Designing a minibinder for a thioesterase domain-containing protein

The target is a thioesterase domain-containing protein from leotiomyceta, possibly just one domain of it: MSTSVIANDHGNSPIGEDTDPAQRLHTIVAVHDAALNFQQRNSSIKTSRSPLVIKPDDLPFNLVHGTLAGDETIVDPYVFTDDDAGSLLAFYHLGRRLAGHAEIVHGGIAAVLLDECMGRACFPRLPGKIGVTARLELDYKNPIPVNSVILIQADTKEVQGRKAWVEATMSSADNGQDLVKAKALFIQPKWAADMTEVL

The starting design is an 88-residue minibinder: SNFNVEDYTPREALELLADELDRFLASADDSEEDKRELFKLRLDIQYDVTKLAKREGVEEKLRRELREIAEIQNPDELVERMYEVARQ

Here is the predicted structure of the unmutated complex.
């Protein structure tokens, strides 16, 4: 029976024992109203499986997309960017091996992902298209369960010369619960011409 | 998609994915329903093509082309490029 004969109170069991996190992430994103709405903002929205361009030789040494790549850590995310607005929407599955406390994602993981996503959001608005984090402030609102799907919304709030102020939220893709709020300042250094292009 | 890409070679899978999108585009209009279906179909293709690009034994030139395909936004361009690569 496709209905409630075996189902729990919510009509399903937790998916935590499902071993295909990439498929779970895809299934959620492909029908998520936030993703559809972001895509429809204009014809210039880019989608990608990584926030930043990473040269093949550099990939094994990238913290998020190399070191932490995997079915029990971080499968390839879905990333939507509006470069003119300096905005980003990204979906991540956060695997069990990211736990810092029993079945709760380590708070440092949120910091790494927010830093990368907030930078990606604002870099197109900087004169040299790249910056470094000068300040990252996080307010942890609720614990992040392992094996959950989260979304990050990042928005550039102000650009002044070589500086960009960015705000972001991390929330549950399932129910919209606030997980982390963030504010950041990114600065394009004077020696930006020596930095690798990442867009 | 209505098939499992794992059952096909990468080029066979690309042609089937292109067929599916091409058929949808032939009848789709600008309704909200069709916009939602197009979004889902494009993401399904991106997902499947990413899996194909990670498959063992895929030659590096084809792997590069698959990664390029996974980033194409314009539906008509996506169909055209998938057929082009599938038929090499």
């Amino acid at each position: 029976m496709s209905t409630s004969v075996i189902a729990n109170d919510h009509g399903n069991s937790p998916i935590g024992e499902d071993t295909d996190p990439a498929q779970r992430l895809h299934t959620i994103v492909a029908v998520h109203d936030a993703a559809l709405n972001f895509q429809q903002r204009n014809s210039s929205i880019k989608t990608s499986r990584s926030p930043l361009v990473i040269k093949p030789d550099d990939l094994p040494f990238n913290l998020v997309h190399g070191t932490l790549a995997g079915d029990e850590t971080i499968v390839d995310p879905y990333v939507f960017t509006d470069d003119d607005a300096g905005s980003l929407l990204a979906f991540y599955h956060l695997g069990r091996r990211l736990a810092g406390h029993a079945e709760i994602v380590h708070g440092g993981i949120a910091a790494v992902l927010l830093d990368e996503c907030m930078g990606r959001a604002c870099f197109p608005r900087l004169p040299g298209k790249i910056g470094v984090t000068a300040r990252l402030e996080l307010d942890y609102k609720n614990p992040i369960p392992v094996n959950s799907v989260i979304l990050i919304q990042a928005d550039t709030k102000e650009v002044q010369g070589r500086k960009a102020w960015v705000e972001a939220t991390m929330s549950s893709a399932d129910n919209g619960q606030d997980l982390v709020k963030a504010k950041a300042l990114f600065i394009q250094p004077k020696w930006a011409a020596d930095m690798t292009e990442v867009l | 998609s209505n098939f499992n890409v794992e059952d096909y070679t990468p080029r066979e899978a690309l042609e089937l994915l292109a067929d599916e999108l091409d058929r949808f585009l032939a009848s789709a209009d600008d309704s909200e329903e069709d916009k939602r279906e197009l979004f889902k179909l494009r993401l399904d293709i991106q997902y499947d093509v990413t899996k194909l690009a990670k498959r063992e034994g895929v030659e590096e030139k084809l792997r590069r082309e698959l990664r390029e395909i996974a980033e194409i936004q314009n539906p008509d361009e996506l169909v055209e490029r998938m057929y082009e690569v599938a038929r090499q």

Every structure here is computed rather than measured, and every verdict on binding comes from a prediction of how good the interface is.

What does R42N/L43F do on the binder's second helix? The model finds this candidate far less likely to bind than the starting design. Binder L43 lies against the target's V29, A30 and Y78, and phenylalanine keeps all three while adding H26. Binder R42 only grazes target Q39, and asparagine makes no lasting contact. The ring may be too bulky, but the contacts alone do not explain the drop.

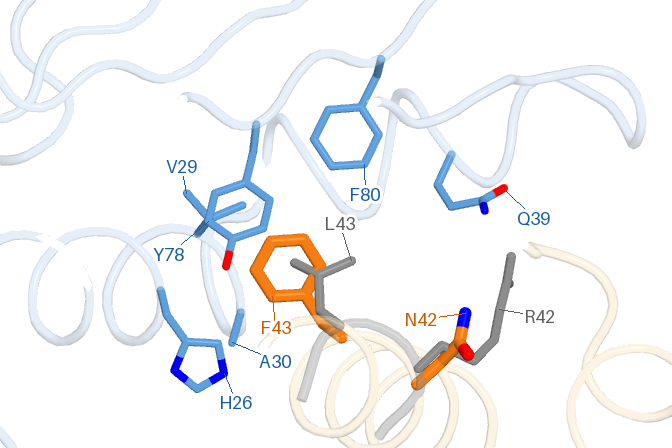
R42N/L43F near target H26, V29, A30, Q39 and Y78, with old side chains in gray, new ones in orange and target residues in blue. The close-ups each come from a single predicted structure, whose polar contacts are dashed; only those that persist from model to model count as bonds in the text.

How does D44P/Q46F fare on the same helix? It underperforms badly in silico, and the model cannot place it reliably on the target. In the starting design, binder D44 hydrogen-bonds to target H26, and binder Q46 rests against target R49. Proline cannot make that bond and tends to break helices, so it is a plausible cause, though the phenylalanine may contribute.

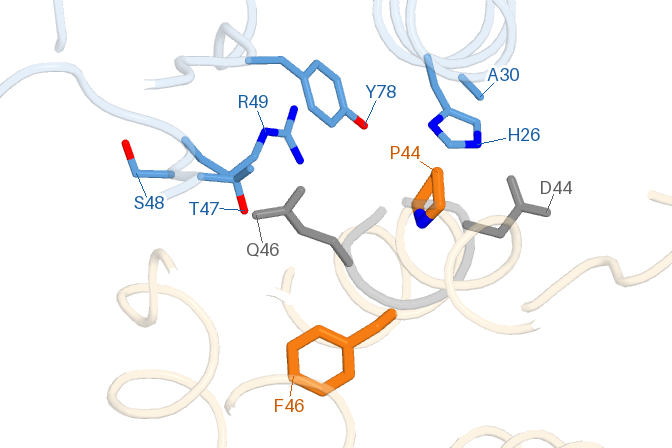
D44P/Q46F overlaid on the earlier pose, near target H26, R49 and Y78.

What about Q46A/Y47R? The pair is computed to be strongly unfavorable, again with no dependable binding position. Binder Y47 normally covers the target's A22, Q23 and H26 and hydrogen-bonds to Q23. A flexible, charged arginine is probably a poor stand-in for that flat ring, and alanine at binder position 46 has little side chain to offer target R49.

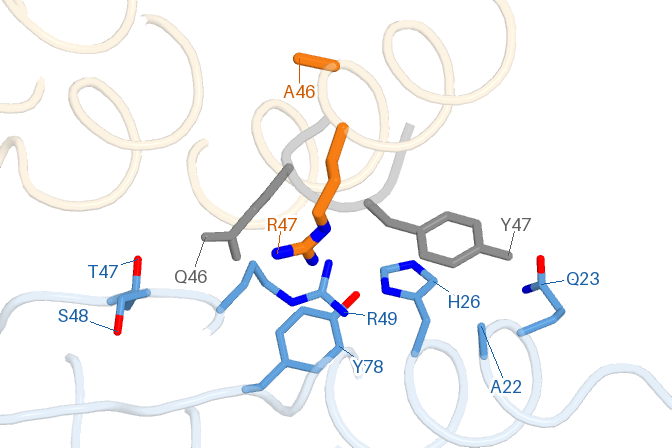
Q46A/Y47R overlaid on the earlier pose, near target A22, Q23, H26 and R49.

What happens with R42N/Y47N? This candidate is less likely to bind, by the model. Of the tyrosine's three target partners, binder N47 keeps only H26, while N42 has no stable partner. Binder K35 picks up target Q40, but the contacts of binder K40 with target V31 and binder Q46 with target R49 disappear. Asparagine seems too small to cover the tyrosine's patch.

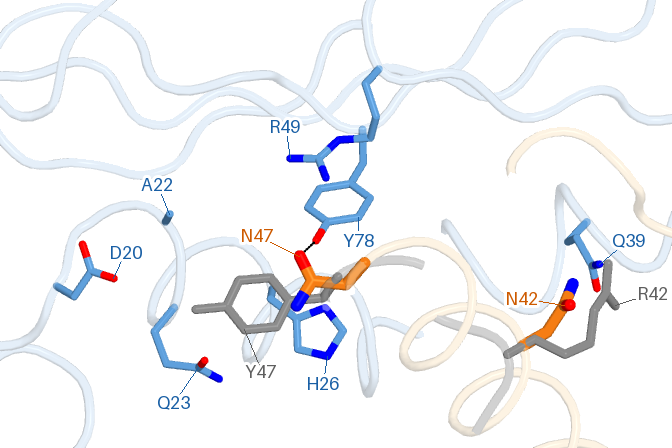
R42N/Y47N near target A22, Q23, H26 and Q39.

How does R42Q/D44E compare? It performs about the same in silico, so the starting design remains the best design so far. Binder Q42 makes no regular contact, and the longer E44 only brushes target H26 where aspartate had a hydrogen bond. Binder R36 loses its salt bridge to target D33, while binder L43 gains target H26 and F80. Gains and losses may cancel, and neither lost bond looks indispensable.

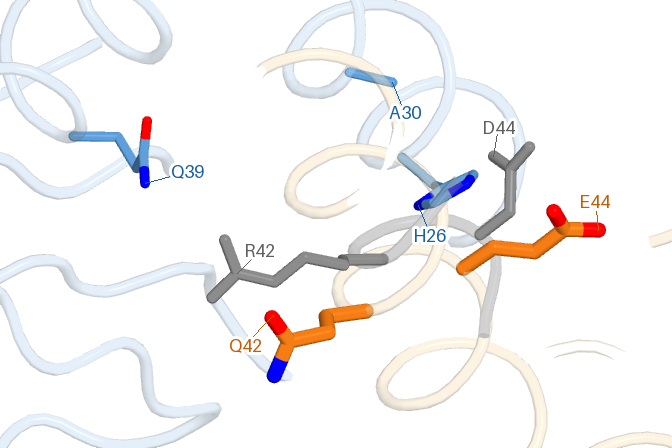
R42Q/D44E near target H26, A30 and Q39.

What does E32M/D44N change? The computed outcome is essentially unchanged, and the pair is not kept. Binder position 32 has no persistent target contact as either glutamate or methionine. Asparagine, close to aspartate in shape, preserves the hydrogen bond from binder position 44 to target H26, which suggests that a negative charge is not needed there.

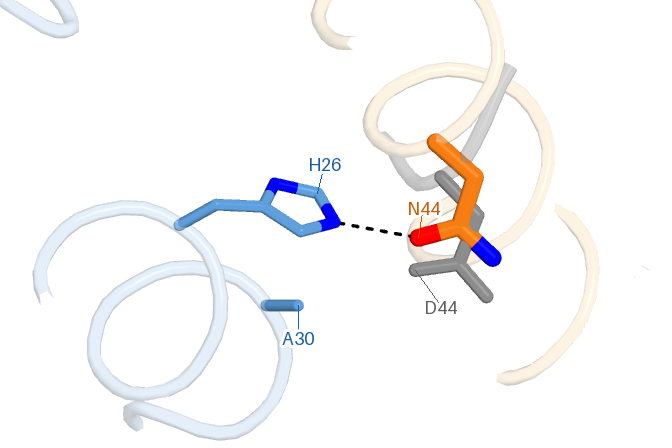
D44N near target H26 and A30.

What comes of L43D/D44H? The model rates it much less likely to bind and finds no convincing arrangement for the complex. Aspartate replaces a leucine that sits on the largely nonpolar surface of the target's V29, A30 and Y78, where burying a charge would probably be costly. Histidine also replaces the binder's hydrogen-bonding partner for target H26, so the two effects cannot be separated.

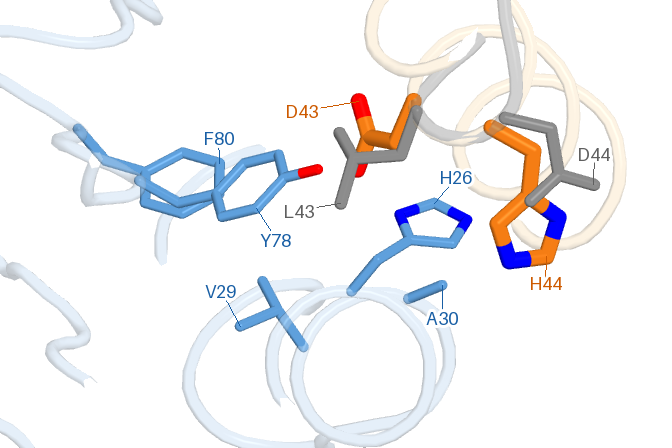
L43D/D44H overlaid on the earlier pose, near target H26, V29, A30 and Y78.

What does T50E/I69V do, with one substitution on the second helix and one on the third? It outperforms the starting design in silico and becomes the best design so far. Binder T50 hydrogen-bonds to target R49, and glutamate turns that into a salt bridge. Binder position 69 has no regular target contact before or after, so the new charge pair is the likelier explanation. The gain comes even though binder Q46 loosens from target R49 and binder K54 loses its salt bridge to target D76.

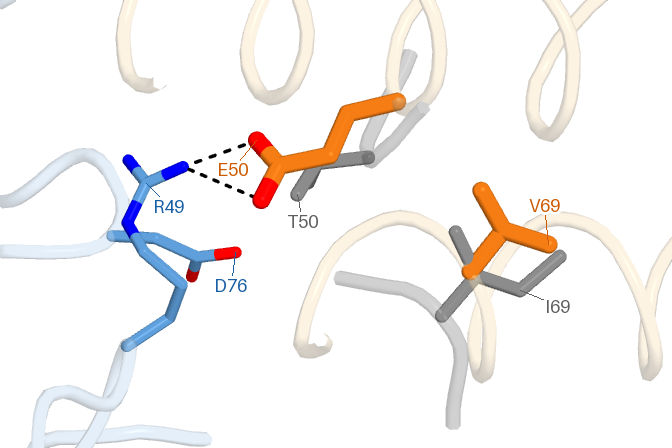
T50E/I69V, with target R49 and D76 drawn.

With those substitutions in place, how does F39T/Y47W fare? It is computed to be highly unfavorable. Binder F39 nestles among the target's A30, A35, L36, Q39 and F80. The smaller threonine keeps only L36 and Q39, though it adds a hydrogen bond to target Q40. Binder W47 still covers target A22, Q23 and H26, but loses the tyrosine's hydrogen bonds to Q23. Binder L43 also slips off target V29 and A30, so the nonpolar center of the interface appears to loosen.

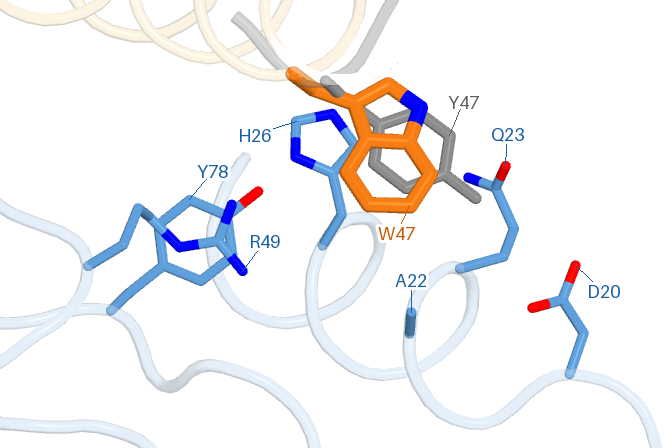
Y47W near target A22, Q23 and H26.

What is the effect of F39Y/L43G? This candidate falls far behind in silico, with no trustworthy placement on the target. Glycine removes the binder side chain that covers target V29, A30 and Y78, and it tends to destabilize helices. Tyrosine meanwhile adds a polar hydroxyl to the ring that sits by target A35 and F80. Either could be damaging.

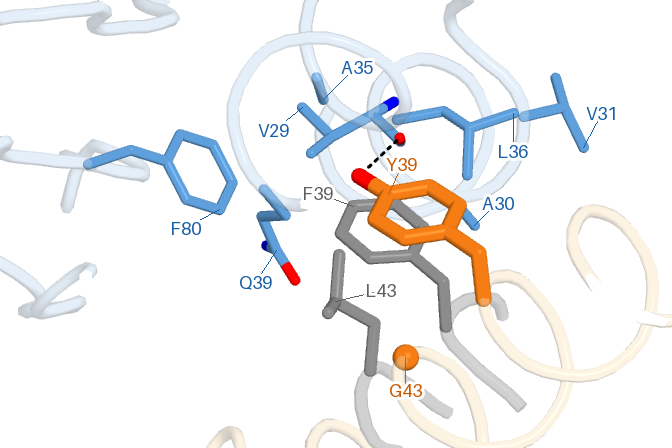
F39Y/L43G near target V29, A30, A35, L36 and F80.

What about Q46K/Q73D, which pairs a helix position with one in a loop? The candidate is more likely to bind, by the model, and takes over as the best design so far. Where binder Q46 only skimmed target R49 and Y78, lysine lies against target T47 and R49. Binder D73 keeps the glutamine's hydrogen bonds to the backbone and side chain of target T47 and stays against the target's K46. A negative charge beside that lysine may help, although no salt bridge is seen. Binder L43 also gains target H26 and F80, and neither substitution can be credited alone.

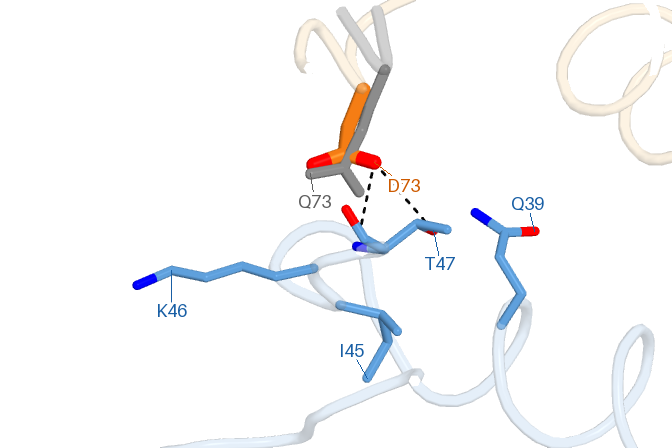
Q73D near target I45, K46 and T47.

How does F39Y/E50Q do on this new background? The model makes it far less likely to bind. Binder Y39 retains all the phenylalanine's contacts and adds a hydrogen bond to the backbone of target V29. Binder Q50 gives up the salt bridge to target R49 and hydrogen-bonds to target D76 instead, while binder Y47 loses its bond to the backbone of target Q23. The missing charge pair, a hydroxyl in a nonpolar pocket, or both may outweigh the new bonds.

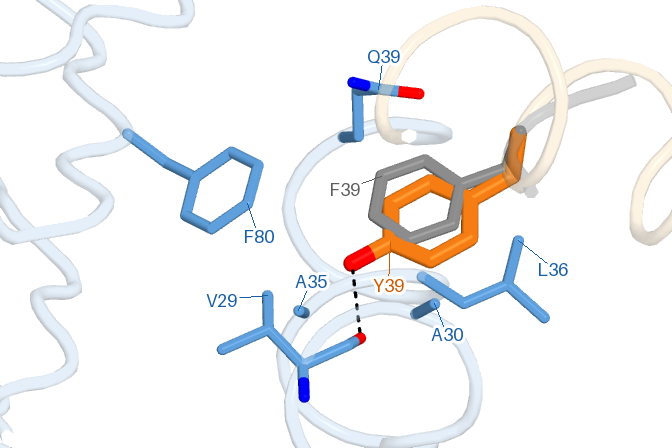
F39Y near target V29, A30, A35, L36, Q39 and F80.

What does R36Q/Y47F bring? It underperforms the best design so far in silico. Binder Q36 still touches target L36 but cannot form the salt bridge to target D33. Binder F47 keeps the ring against target A22, Q23 and H26, but without a hydroxyl it loses the hydrogen bonds to Q23. Since R42Q/D44E lost the same salt bridge at no clear cost, the hydroxyl may be the larger loss.

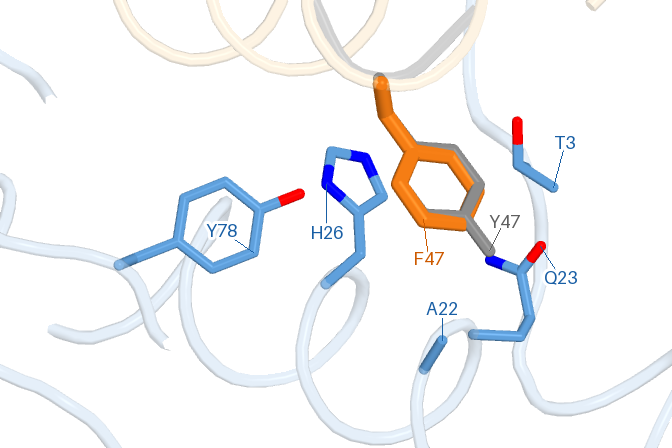
Y47F near target A22, Q23 and H26.

How does E32I/K40R turn out? The model sees no real difference, and the pair is left behind. Binder position 32 trades a glancing contact with target Q40 for one with target L36. At binder position 40, lysine rests on target A30 and V31, while arginine keeps only A30. Both positions seem to have some latitude.

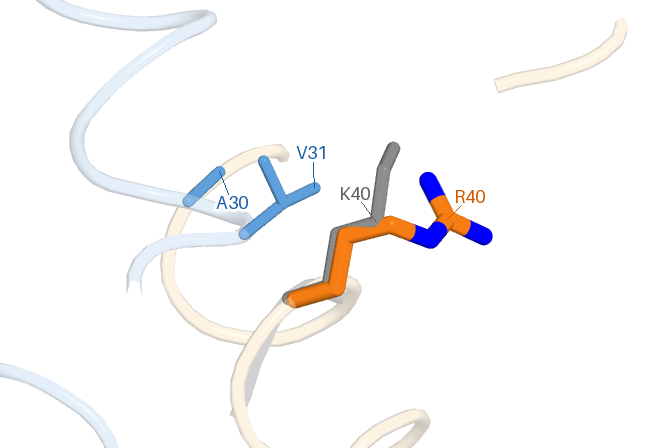
K40R near target A30 and V31.

What happens with R42V/E71D, on the second and third helices? The pair is computed to be favorable and is carried forward. Binder R42 only brushed target Q39 and T47, and binder E71 only brushed target T47 and S48. Neither replacement makes a lasting contact. Binder L43 even loses target F80, and binder K46 loses target T47 and R49, so the contacts do not account for this gain.

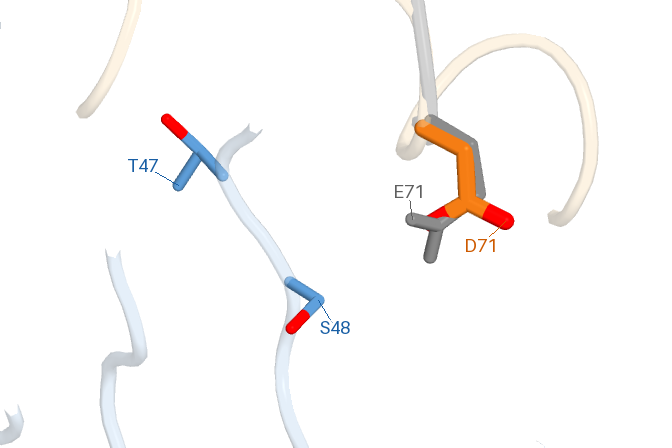
E71D near target T47 and S48.

The best design overall carries R42V/Q46K/T50E/I69V/E71D/Q73D. It has a confidently predicted interface and, by the model, is far more likely to bind than the starting design.

Its sequence is: SNFNVEDYTPREALELLADELDRFLASADDSEEDKRELFKLVLDIKYDVEKLAKREGVEEKLRRELREVADIDNPDELVERMYEVARQ

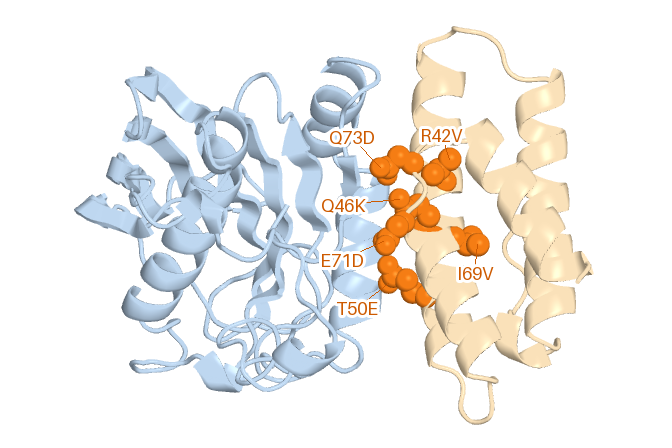
The whole final complex, with the target in pale blue, the binder in pale orange and side chains that differ from the start as orange spheres.

For this target, the predictions favor a binder helix with three well-fitted anchors: phenylalanine at 39 among target A30, A35, L36, Q39 and F80, leucine at 43 on target H26, V29, A30 and Y78, and tyrosine at 47 against target Q23 and H26, hydrogen-bonded to Q23. Every candidate that altered one of these underperformed, even with similar side chains, though always alongside a second substitution.

Around that core, the model favors glutamate at binder position 50 to pair with target R49, and aspartate at 73 to hydrogen-bond with target T47 beside the target's K46. Binder R36 supplies a salt bridge to target D33, and aspartate or asparagine at binder position 44 suits target H26. Binder positions 32, 40 and 42 look more flexible. The predictions argue against proline or glycine in the binding helix, a charge at 43, and shrinking, enlarging or changing the polarity of the anchors.